The surface that this antibody Fv covers on its target, a DUF4286 domain-containing protein from Tardibacter chloracetimidivorans, has three parts: a helix bearing arginines, a strand of hydrophobic residues whose backbone is open to hydrogen bonding, and loops carrying several acidic side chains.

Target sequence: MGTFKLIALSNPVEGKDEEFNAWYADEHVADILAIPGIRHAERFRLATEKGKYKYLAVYEIEADDVNVPLTELRRRLRSGEIVLSESMQQDDVLLGAYATI

Starting antibody: VH: EVQLVESGAEVKKPGASVKVSCKASGYTSAYDRIHWVRQAPGQRLEWMGWIVPHTGATKYSQKFQDRVTITRDTSASTAYMELSSLRSEDTAIYYCARQELILDDDVWKLKLTSLEYWGQGTLVTVSS VL: QSALTQPASVSGSPGQSITISCTGTSSDIGDRDYVSWFQQHPGKAPKLMLYDVSKRPSGVSSRFSGSKSGNTASLTISGLQAEDEADYYCSSTTNVNEWVFGGGTKLTVL

Here is the predicted structure of the unmutated complex.
């Protein structure tokens, strides 16, 4: 059993911050948390004037093998079980999983 | 293997409408986009719009938004482009093209690809 | 949004190098890295030659290269061959999910 953080860095489409944040909070987080092994979500906004990504989401993962929940995440993205809003810029979303030291 | 097969050539009169189909074969992700691009004889490529077949979400070029409707039939893996109120200057080849949403394993990025896969083109001729 | 600006034509001799420019704005080229280049032979659909400014799809010759400086992207074709004679289009995406093409450049190989 290992403990990990899943981070997601993304941007809204220009002018769509309100729609993006509503979708993210009301629908997207729940879709991610529905993946077995992923729990606890916290969202952040870029605090400085410059940076490539305006929003950050951090999730906790508890799993024996981190690739199990990550493989399921990929499957649900591909199948459309995770519904992506057109208010999110889909041309550059950065994901990462990090183990606890 | 991805293939896009468009419907056959059409001859139309001014004021009519035309509906061109684009059937995708092979593997399709839920958030791929089908684009419509036209080319009048001797002219440049013009982007008309796209659809996400899974959700039905669309985006239209400002030039065409009043006359174009892009739809889909998910059970047939087919997208459609309908252009209304046809004029002689709408005589063109109409292409569909596929943009994919991928998760790159090496860098863990979700990104949209460019237009690698194109239909063969559908000639629409508008003449009186 | 207007079309991206390309020269109407360029020419070169077999074995030479040529460069085709594609100029836009900060919202389509300058602040974005999604420039693509398409080759089109008469009667055929466009073929993707470069994407993300400088990346080649599998099967595209390394003679084709791309770069960007400011609001101008460039396609360079080295070692020109007769089959390179075609129309070339640049494209990009905008910050509002629109697609834009350049006006096209006819390449003649003399």
């Amino acid at each position: 059993m290992g403990t990990f953080k899943l981070i997601a860095l993304s941007n809204p489409v220009e002018g769509k911050d309100e729609e993006f944040n509503a979708w993210y909070a009301d629908e997207h987080v729940a879709d991610i948390l529905a993946i077995p092994g992923i729990r606890h979500a916290e969202r952040f906004r870029l605090a400085t004037e410059k940076g490539k990504y305006k929003y950050l989401a951090v999730y906790e993962i508890e799993a024996d093998d981190v690739n199990v929940p990550l493989t399921e995440l990929r499957r649900r993205l591909r199948s459309g079980e995770i519904v992506l809003s057109e208010s999110m810029q889909q041309d550059d979303v950065l994901l990462g999983a990090y183990a606890t030291i | 293997e991805v293939q896009l097969v468009e419907s056959g050539a059409e001859v139309k009169k001014p004021g009519a409408s035309v509906k061109v189909s684009c059937k995708a074969s092979g593997y399709t992700s839920a958030y791929d986009r089908i684009h419509w691009v036209r080319q009048a004889p001797g002219q440049r490529l013009e982007w008309m719009g796209w659809i996400v077949p899974h959700t039905g979400a669309t985006k239209y070029s400002q030039k065409f938004q009043d006359r174009v409707t892009i739809t889909r039939d998910t059970s047939a893996s087919t997208a459609y482009m309908e252009l209304s109120s046809l004029r002689s200057e709408d005589t063109a080849i109409y292409y569909c093209a596929r943009q994919e949403l991928i998760l790159d394993d090496d860098v863990w990025k979700l990104k949209l690809t460019s237009l690698e896969y194109w239909g063969q083109g559908t000639l629409v001729t508008v003449s009186s | 949004q207007s079309a991206l600006t390309q020269p109407a034509s360029v020419s070169g001799s077999p074995g030479q190098s040529i460069t085709i420019s594609c100029t836009g704005t900060s919202s389509d080229i300058g602040d974005r890295d999604y420039v693509s280049w398409f080759q089109q032979h008469p009667g055929k659909a466009p073929k993707l030659m470069l994407y993300d400014v400088s990346k080649r799809p599998s099967g595209v010759s390394s003679r084709f290269s791309g770069s960007k400086s400011g609001n101008t992207a460039s396609l360079t074709i080295s070692g020109l061959q007769a089959e390179d004679e075609a129309d070339y289009y640049c494209s990009s995406t905008t910050n509002v999910n629109e697609w834009v093409f350049g006006g096209g450049t006819k390449l003649t190989v003399l």

Residues are numbered sequentially along each chain, without an antibody numbering scheme, and those marked heavy or light belong to the antibody. At the start, CDR-H1 and CDR-H3 meet the target helix around R74 and R78, and CDR-H3 also runs along the strand at V93 and L95. In the target's loops, E86 faces the heavy chain, E14 faces the light chain, and D91 meets both.

All structures and changes in binding described here are computed, and none is confirmed by experiment. Each mutant is built from and compared with the template, the best design up to that point.

## Heavy A30->Q

Next to the template, the heavy A30->Q mutant is predicted to bind the target far worse. Heavy A30, in CDR-H1, makes a backbone-to-backbone hydrogen bond with target R78 and rests against S79. The mutant cannot be placed reliably on the target, so its contacts are unknown. Backbones this close may simply leave too little room for glutamine.

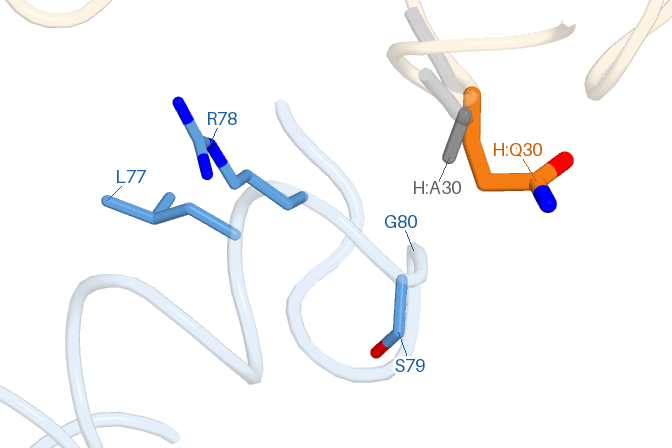
Heavy A30->Q, with the old side chain in gray, the new one in orange, and target L77, R78, S79 and G80 in blue. These views use one predicted model apiece and draw its polar contacts as dashes; a bond that most other predictions lack is treated as absent in the text.

## Heavy L112->I

Once heavy L112->I is made, the modelled interaction is severely undermined. This CDR-H3 leucine lies against target Q90 and D91, whereas isoleucine reaches only Q90. Nearby, heavy K109 loses its salt bridge to target D92, and new contacts elsewhere with target L77, E86 and Q89 do not compensate. Isoleucine branches closer to the backbone than leucine, which may be enough to shift the loop.

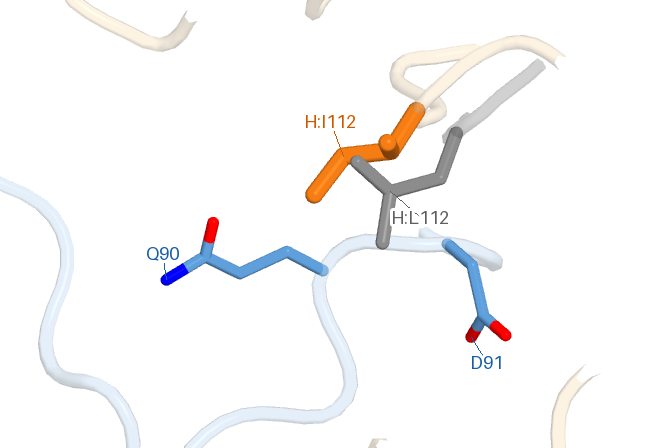
Heavy L112->I beside target Q90 and D91.

## Heavy Y27->A and light N97->D

For the mutant combining heavy Y27->A and light N97->D, predicted affinity is much lower than the template's. Heavy Y27, in CDR-H1, lies against target R78 and hydrogen-bonds to it, while alanine makes no lasting contact. In CDR-L3, light N97 only grazes target V13 and E86; aspartate settles against V13 but brings negative charge to an acidic neighbourhood. Heavy L103 also loses its backbone hydrogen bond to target R74. Either mutation, or both, could be responsible.

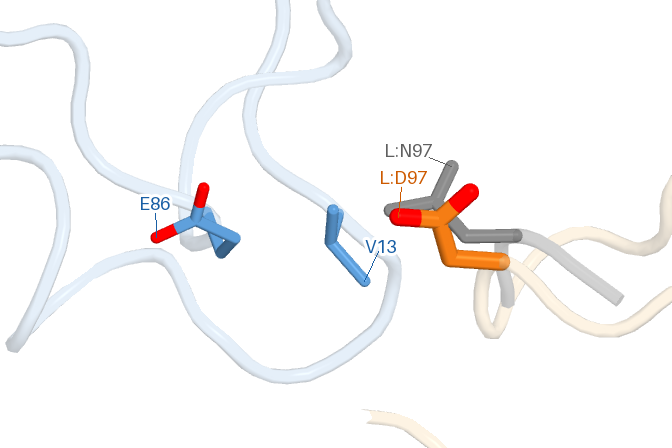
Light N97->D beside target V13 and E86.

## Heavy Y31->E

Heavy Y31->E gives a worse predicted binder. The CDR-H1 tyrosine covers target G80, V83 and L84 and hydrogen-bonds to the backbone of I82 and L84. Glutamate keeps the bond to L84, but gives up the packing and places its charge near target E86. Lost packing and repulsion are both possible causes at this stage.

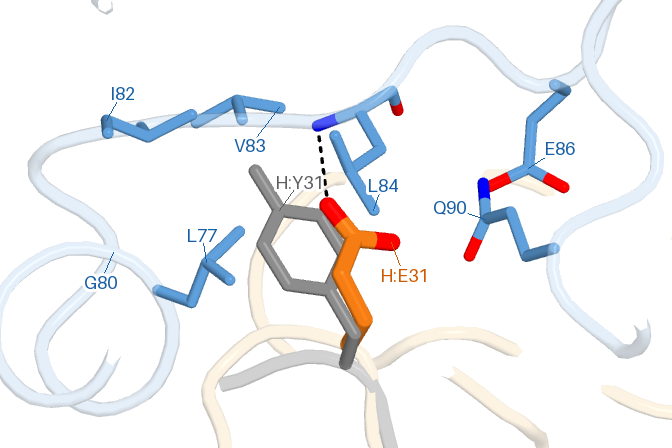
Heavy Y31->E with target G80, I82, V83, L84 and E86.

## Heavy L110->V

The heavy L110->V mutant is computed to bind far less strongly than the template. Heavy L110 pairs its backbone with that of target V93 and packs against the same residue, tying CDR-H3 to the strand. With valine, no dependable model of the complex emerges. The shorter side chain may fill this hydrophobic site too poorly to support the pairing.

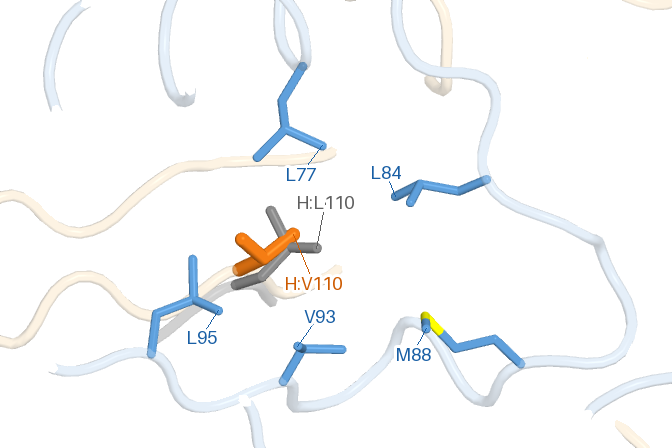
Heavy L110->V among target L77, L84, M88, V93 and L95.

## Light Y34->D

Compared with the template, the light Y34->D mutant is expected to bind worse. The CDR-L1 tyrosine rests on target D91, and aspartate replaces that contact with a pair of neighbouring negative charges, a likely source of repulsion. Light D33 gains a salt bridge to target K52, while light N95 loses a hydrogen bond to target E14.

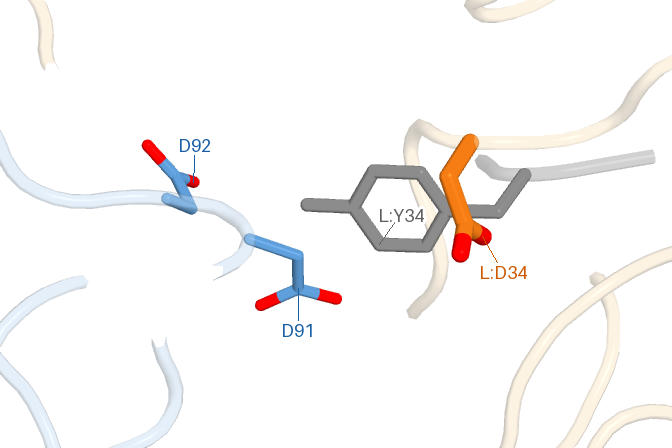
Light Y34->D near target D91 and D92.

## Heavy Y31->P

With heavy Y31->P in place, the predicted interaction is preserved at about the level of the template, which is retained. Proline only brushes target L77 and R78, and heavy H54 gains a hydrogen bond to the backbone of target G80. The tyrosine's extensive contacts thus appear replaceable, suggesting that glutamate suffers here more from its charge than from the missing ring.

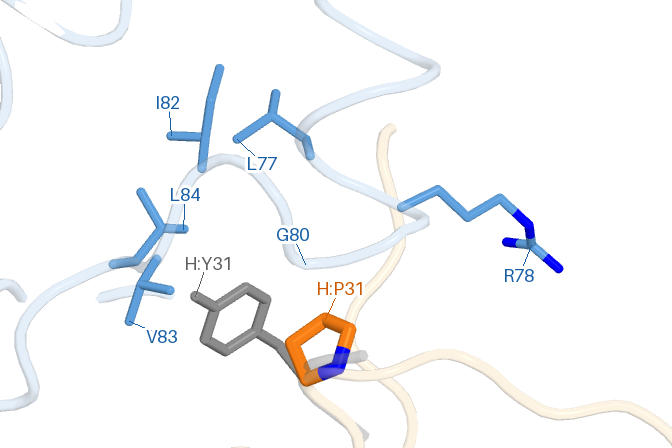
Heavy Y31->P with target L77, R78, G80, I82, V83 and L84.

## Heavy L110->F

For heavy L110->F, computed affinity is lower than the template's. Phenylalanine keeps the backbone bond to target V93 and extends the packing to L84 and L95. Elsewhere in CDR-H3, however, heavy L103 loses its hydrogen bond and heavy D105 its salt bridge, both to target R74. The larger ring may gain local contact by displacing the loop from the helix. Together with the valine result, this suggests a site sized for leucine.

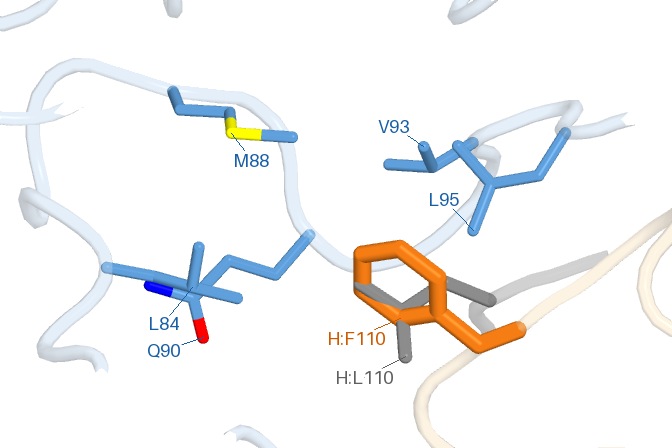
Heavy L110->F among target L84, M88, Q90, V93 and L95.

## Heavy V52->F

Heavy V52->F yields a much worse binder in the prediction. This CDR-H2 valine makes only glancing contact with target E86, and the mutant has no trustworthy bound arrangement to explain the loss. One possibility is that the ring crowds heavy R33, W50 and A57, which gather around that glutamate.

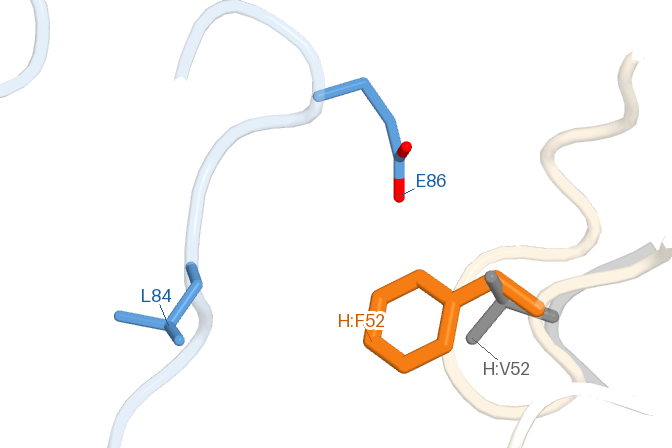
Heavy V52->F near target L84 and E86.

## Heavy L103->F and heavy W108->N

The mutant carrying heavy L103->F and heavy W108->N is predicted to bind more strongly than the template. Heavy L103 contacts only target R74; phenylalanine gives up the backbone hydrogen bond there but spreads across R74, L77 and R78. A flat ring suits both leucine and the long side chains of arginines.

Further along CDR-H3, heavy N108 loses the tryptophan's packing on target L70 and L95 but keeps the backbone bond to L95. Light Y34 also gains a hydrogen bond to target D92. The credit cannot be divided between the mutations, and both enter the new template.

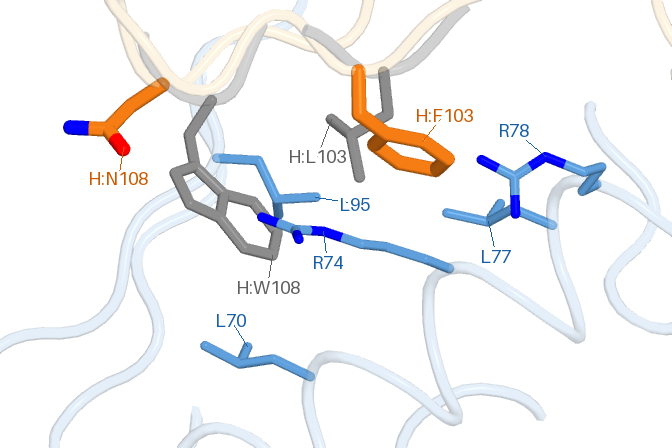
Heavy L103->F and W108->N with target L70, R74, L77, R78 and L95.

## Heavy K111->E

Against this new template, the heavy K111->E mutant is predicted to bind far worse. Both residues merely skim target Q90 and D91 from CDR-H3, and heavy H54 gains contact with target G80, so direct contacts do not explain the drop. Charge acts at a distance, though, and reversing it near target D91 and D92 plausibly turns attraction into repulsion.

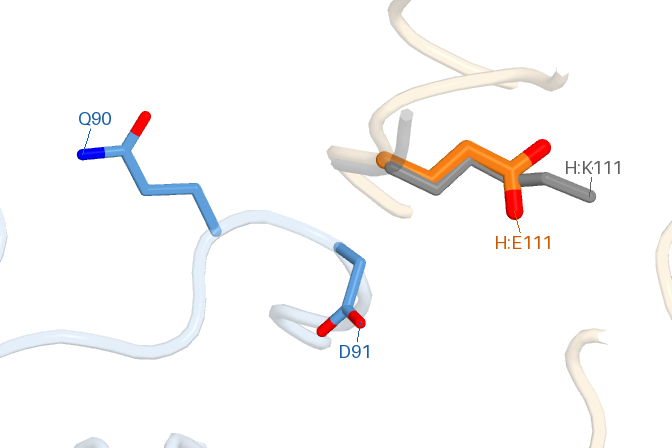
Heavy K111->E near target Q90 and D91.

## Heavy A30->Q and light N97->I

Once heavy A30->Q and light N97->I are made, the computed interaction is greatly weakened. In the template, heavy A30 bonds to the backbone of target R78, and light N97 lies at the fringe of target V13, E86, M88 and Q89. The mutant's placement is too uncertain to read contacts from. Heavy A30->Q does similar harm alone, so little can be concluded about the isoleucine.

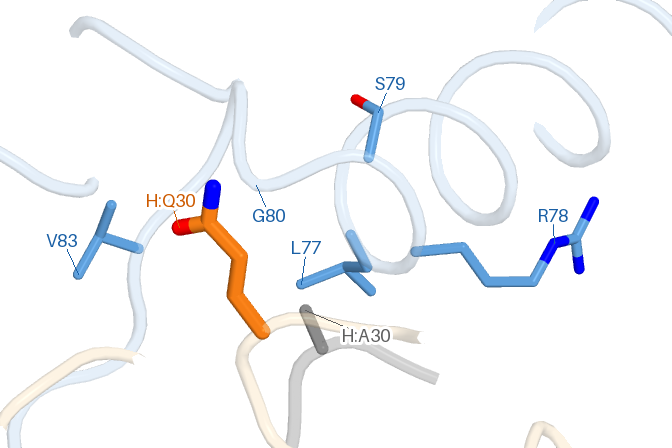
Heavy A30->Q with target L77, R78, S79, G80 and V83.

## Light T93->N

For light T93->N, predicted affinity is higher than the template's. Threonine and asparagine both hydrogen-bond to target D91 from this CDR-L3 position. The differences lie nearby: the backbone of light T94 gains a hydrogen bond to target Q89, and light V96 loses its packing against target V13. Asparagine's longer reach may let the loop settle more favorably while still holding the aspartate. The mutation joins the template.

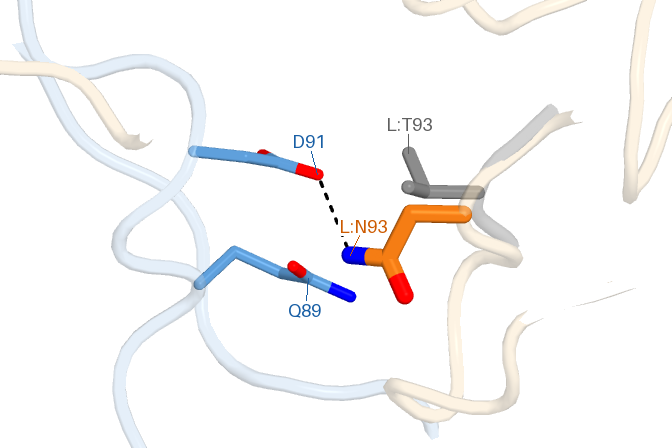
Light T93->N beside target Q89 and D91.

## Heavy K109->N

Heavy K109->N makes for a worse predicted binder. The CDR-H3 lysine lies along target D92 and V93 and forms a salt bridge with D92, although it also approaches the positive target K52. Asparagine hydrogen-bonds to D92 and contacts V93 and L94, while heavy N108 adds a bond to the backbone of target L95. The salt bridge appears to be worth more than these gains and the relief from like charge.

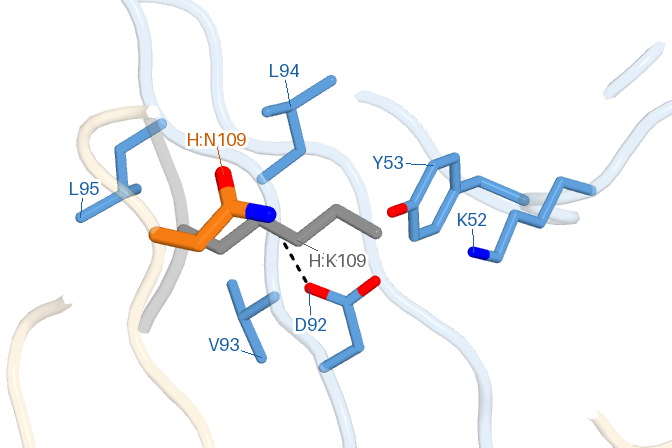
Heavy K109->N with target K52, Y53, D92, V93, L94 and L95.

## Light Y34->S

The light Y34->S mutant is expected to bind more strongly than the template. Serine scarcely reaches target D91, where the tyrosine rests, and light D33 comes close to the like-charged target D92. These contacts do not account for the gain. The ring is evidently dispensable in this template, which hints that charge is the trouble with aspartate at the same position. Serine is carried forward.

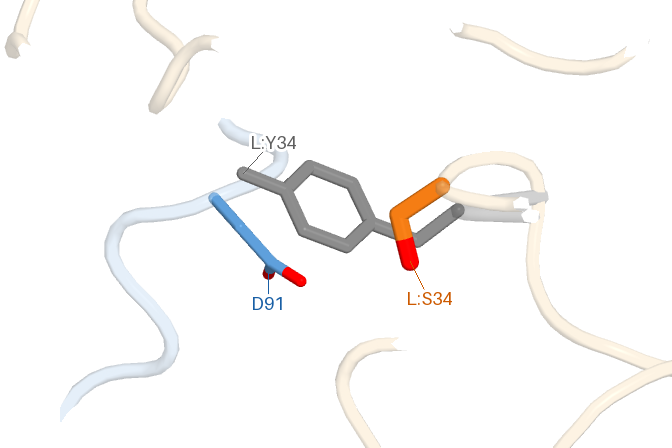
Light Y34->S near target D91.

## Heavy F103->M

Relative to the template, the heavy F103->M mutant is modelled as binding far worse. Methionine keeps contact with target R74 but lets go of L77 and R78, and heavy K109 loses its packing against target D92 and V93. The broad, rigid ring seems to brace CDR-H3 in a way that a flexible side chain cannot. This supports a role for phenylalanine, though it leaves the separate effect of heavy W108->N unknown.

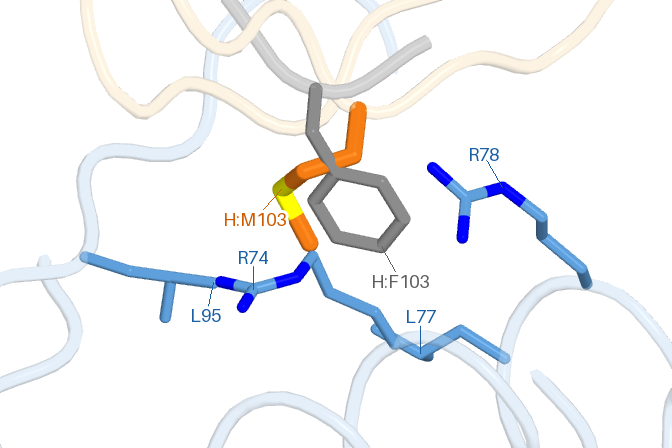
Heavy F103->M with target R74, L77, R78 and L95.

## The resulting antibody

The best design carries heavy L103->F, heavy W108->N, light T93->N and light Y34->S. It is predicted to bind far better than the starting antibody, and its interface is modelled with confidence.

Final sequence: VH: EVQLVESGAEVKKPGASVKVSCKASGYTSAYDRIHWVRQAPGQRLEWMGWIVPHTGATKYSQKFQDRVTITRDTSASTAYMELSSLRSEDTAIYYCARQELIFDDDVNKLKLTSLEYWGQGTLVTVSS VL: QSALTQPASVSGSPGQSITISCTGTSSDIGDRDSVSWFQQHPGKAPKLMLYDVSKRPSGVSSRFSGSKSGNTASLTISGLQAEDEADYYCSSNTNVNEWVFGGGTKLTVL

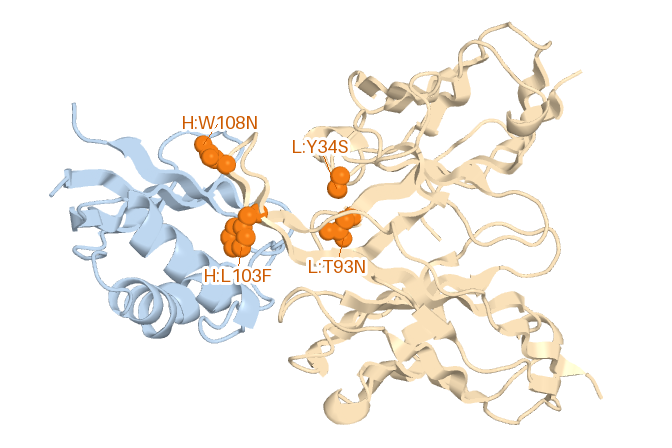
The final complex, with the target in pale blue, the antibody in pale orange and the side chains that differ from the start as orange spheres.

## What this target wants from a binder

At the target helix, the predictions favor an aromatic ring at heavy 103 spanning R74, L77 and R78, alongside heavy D105 paired with R74. They also favor keeping heavy 30 small where its backbone meets R78. Along the strand, heavy 108 and 110 supply backbone hydrogen bonds to target L95 and V93. Asparagine serves at heavy 108 in the company of heavy F103, while leucine is preferred at heavy 110 and nearby 112, where even conservative replacements are costly.

In the acidic loops, the favored partners are positive or neutral and polar. Heavy R33, light R32 and heavy K109 form salt bridges with target E86, D91 and D92, respectively, although only the lysine is tested by mutation. Light N93 hydrogen-bonds to target D91, light N95 holds target E14 and Q89, and a small serine is preferred at light 34.

The predictions argue against adding negative charge at heavy 31, heavy 111 or light 34, removing the positive charge at heavy 109, or adding bulk at heavy 30, 52 or 110. Above all, they favor side chains that let CDR-H3 hold the helix and the strand at once.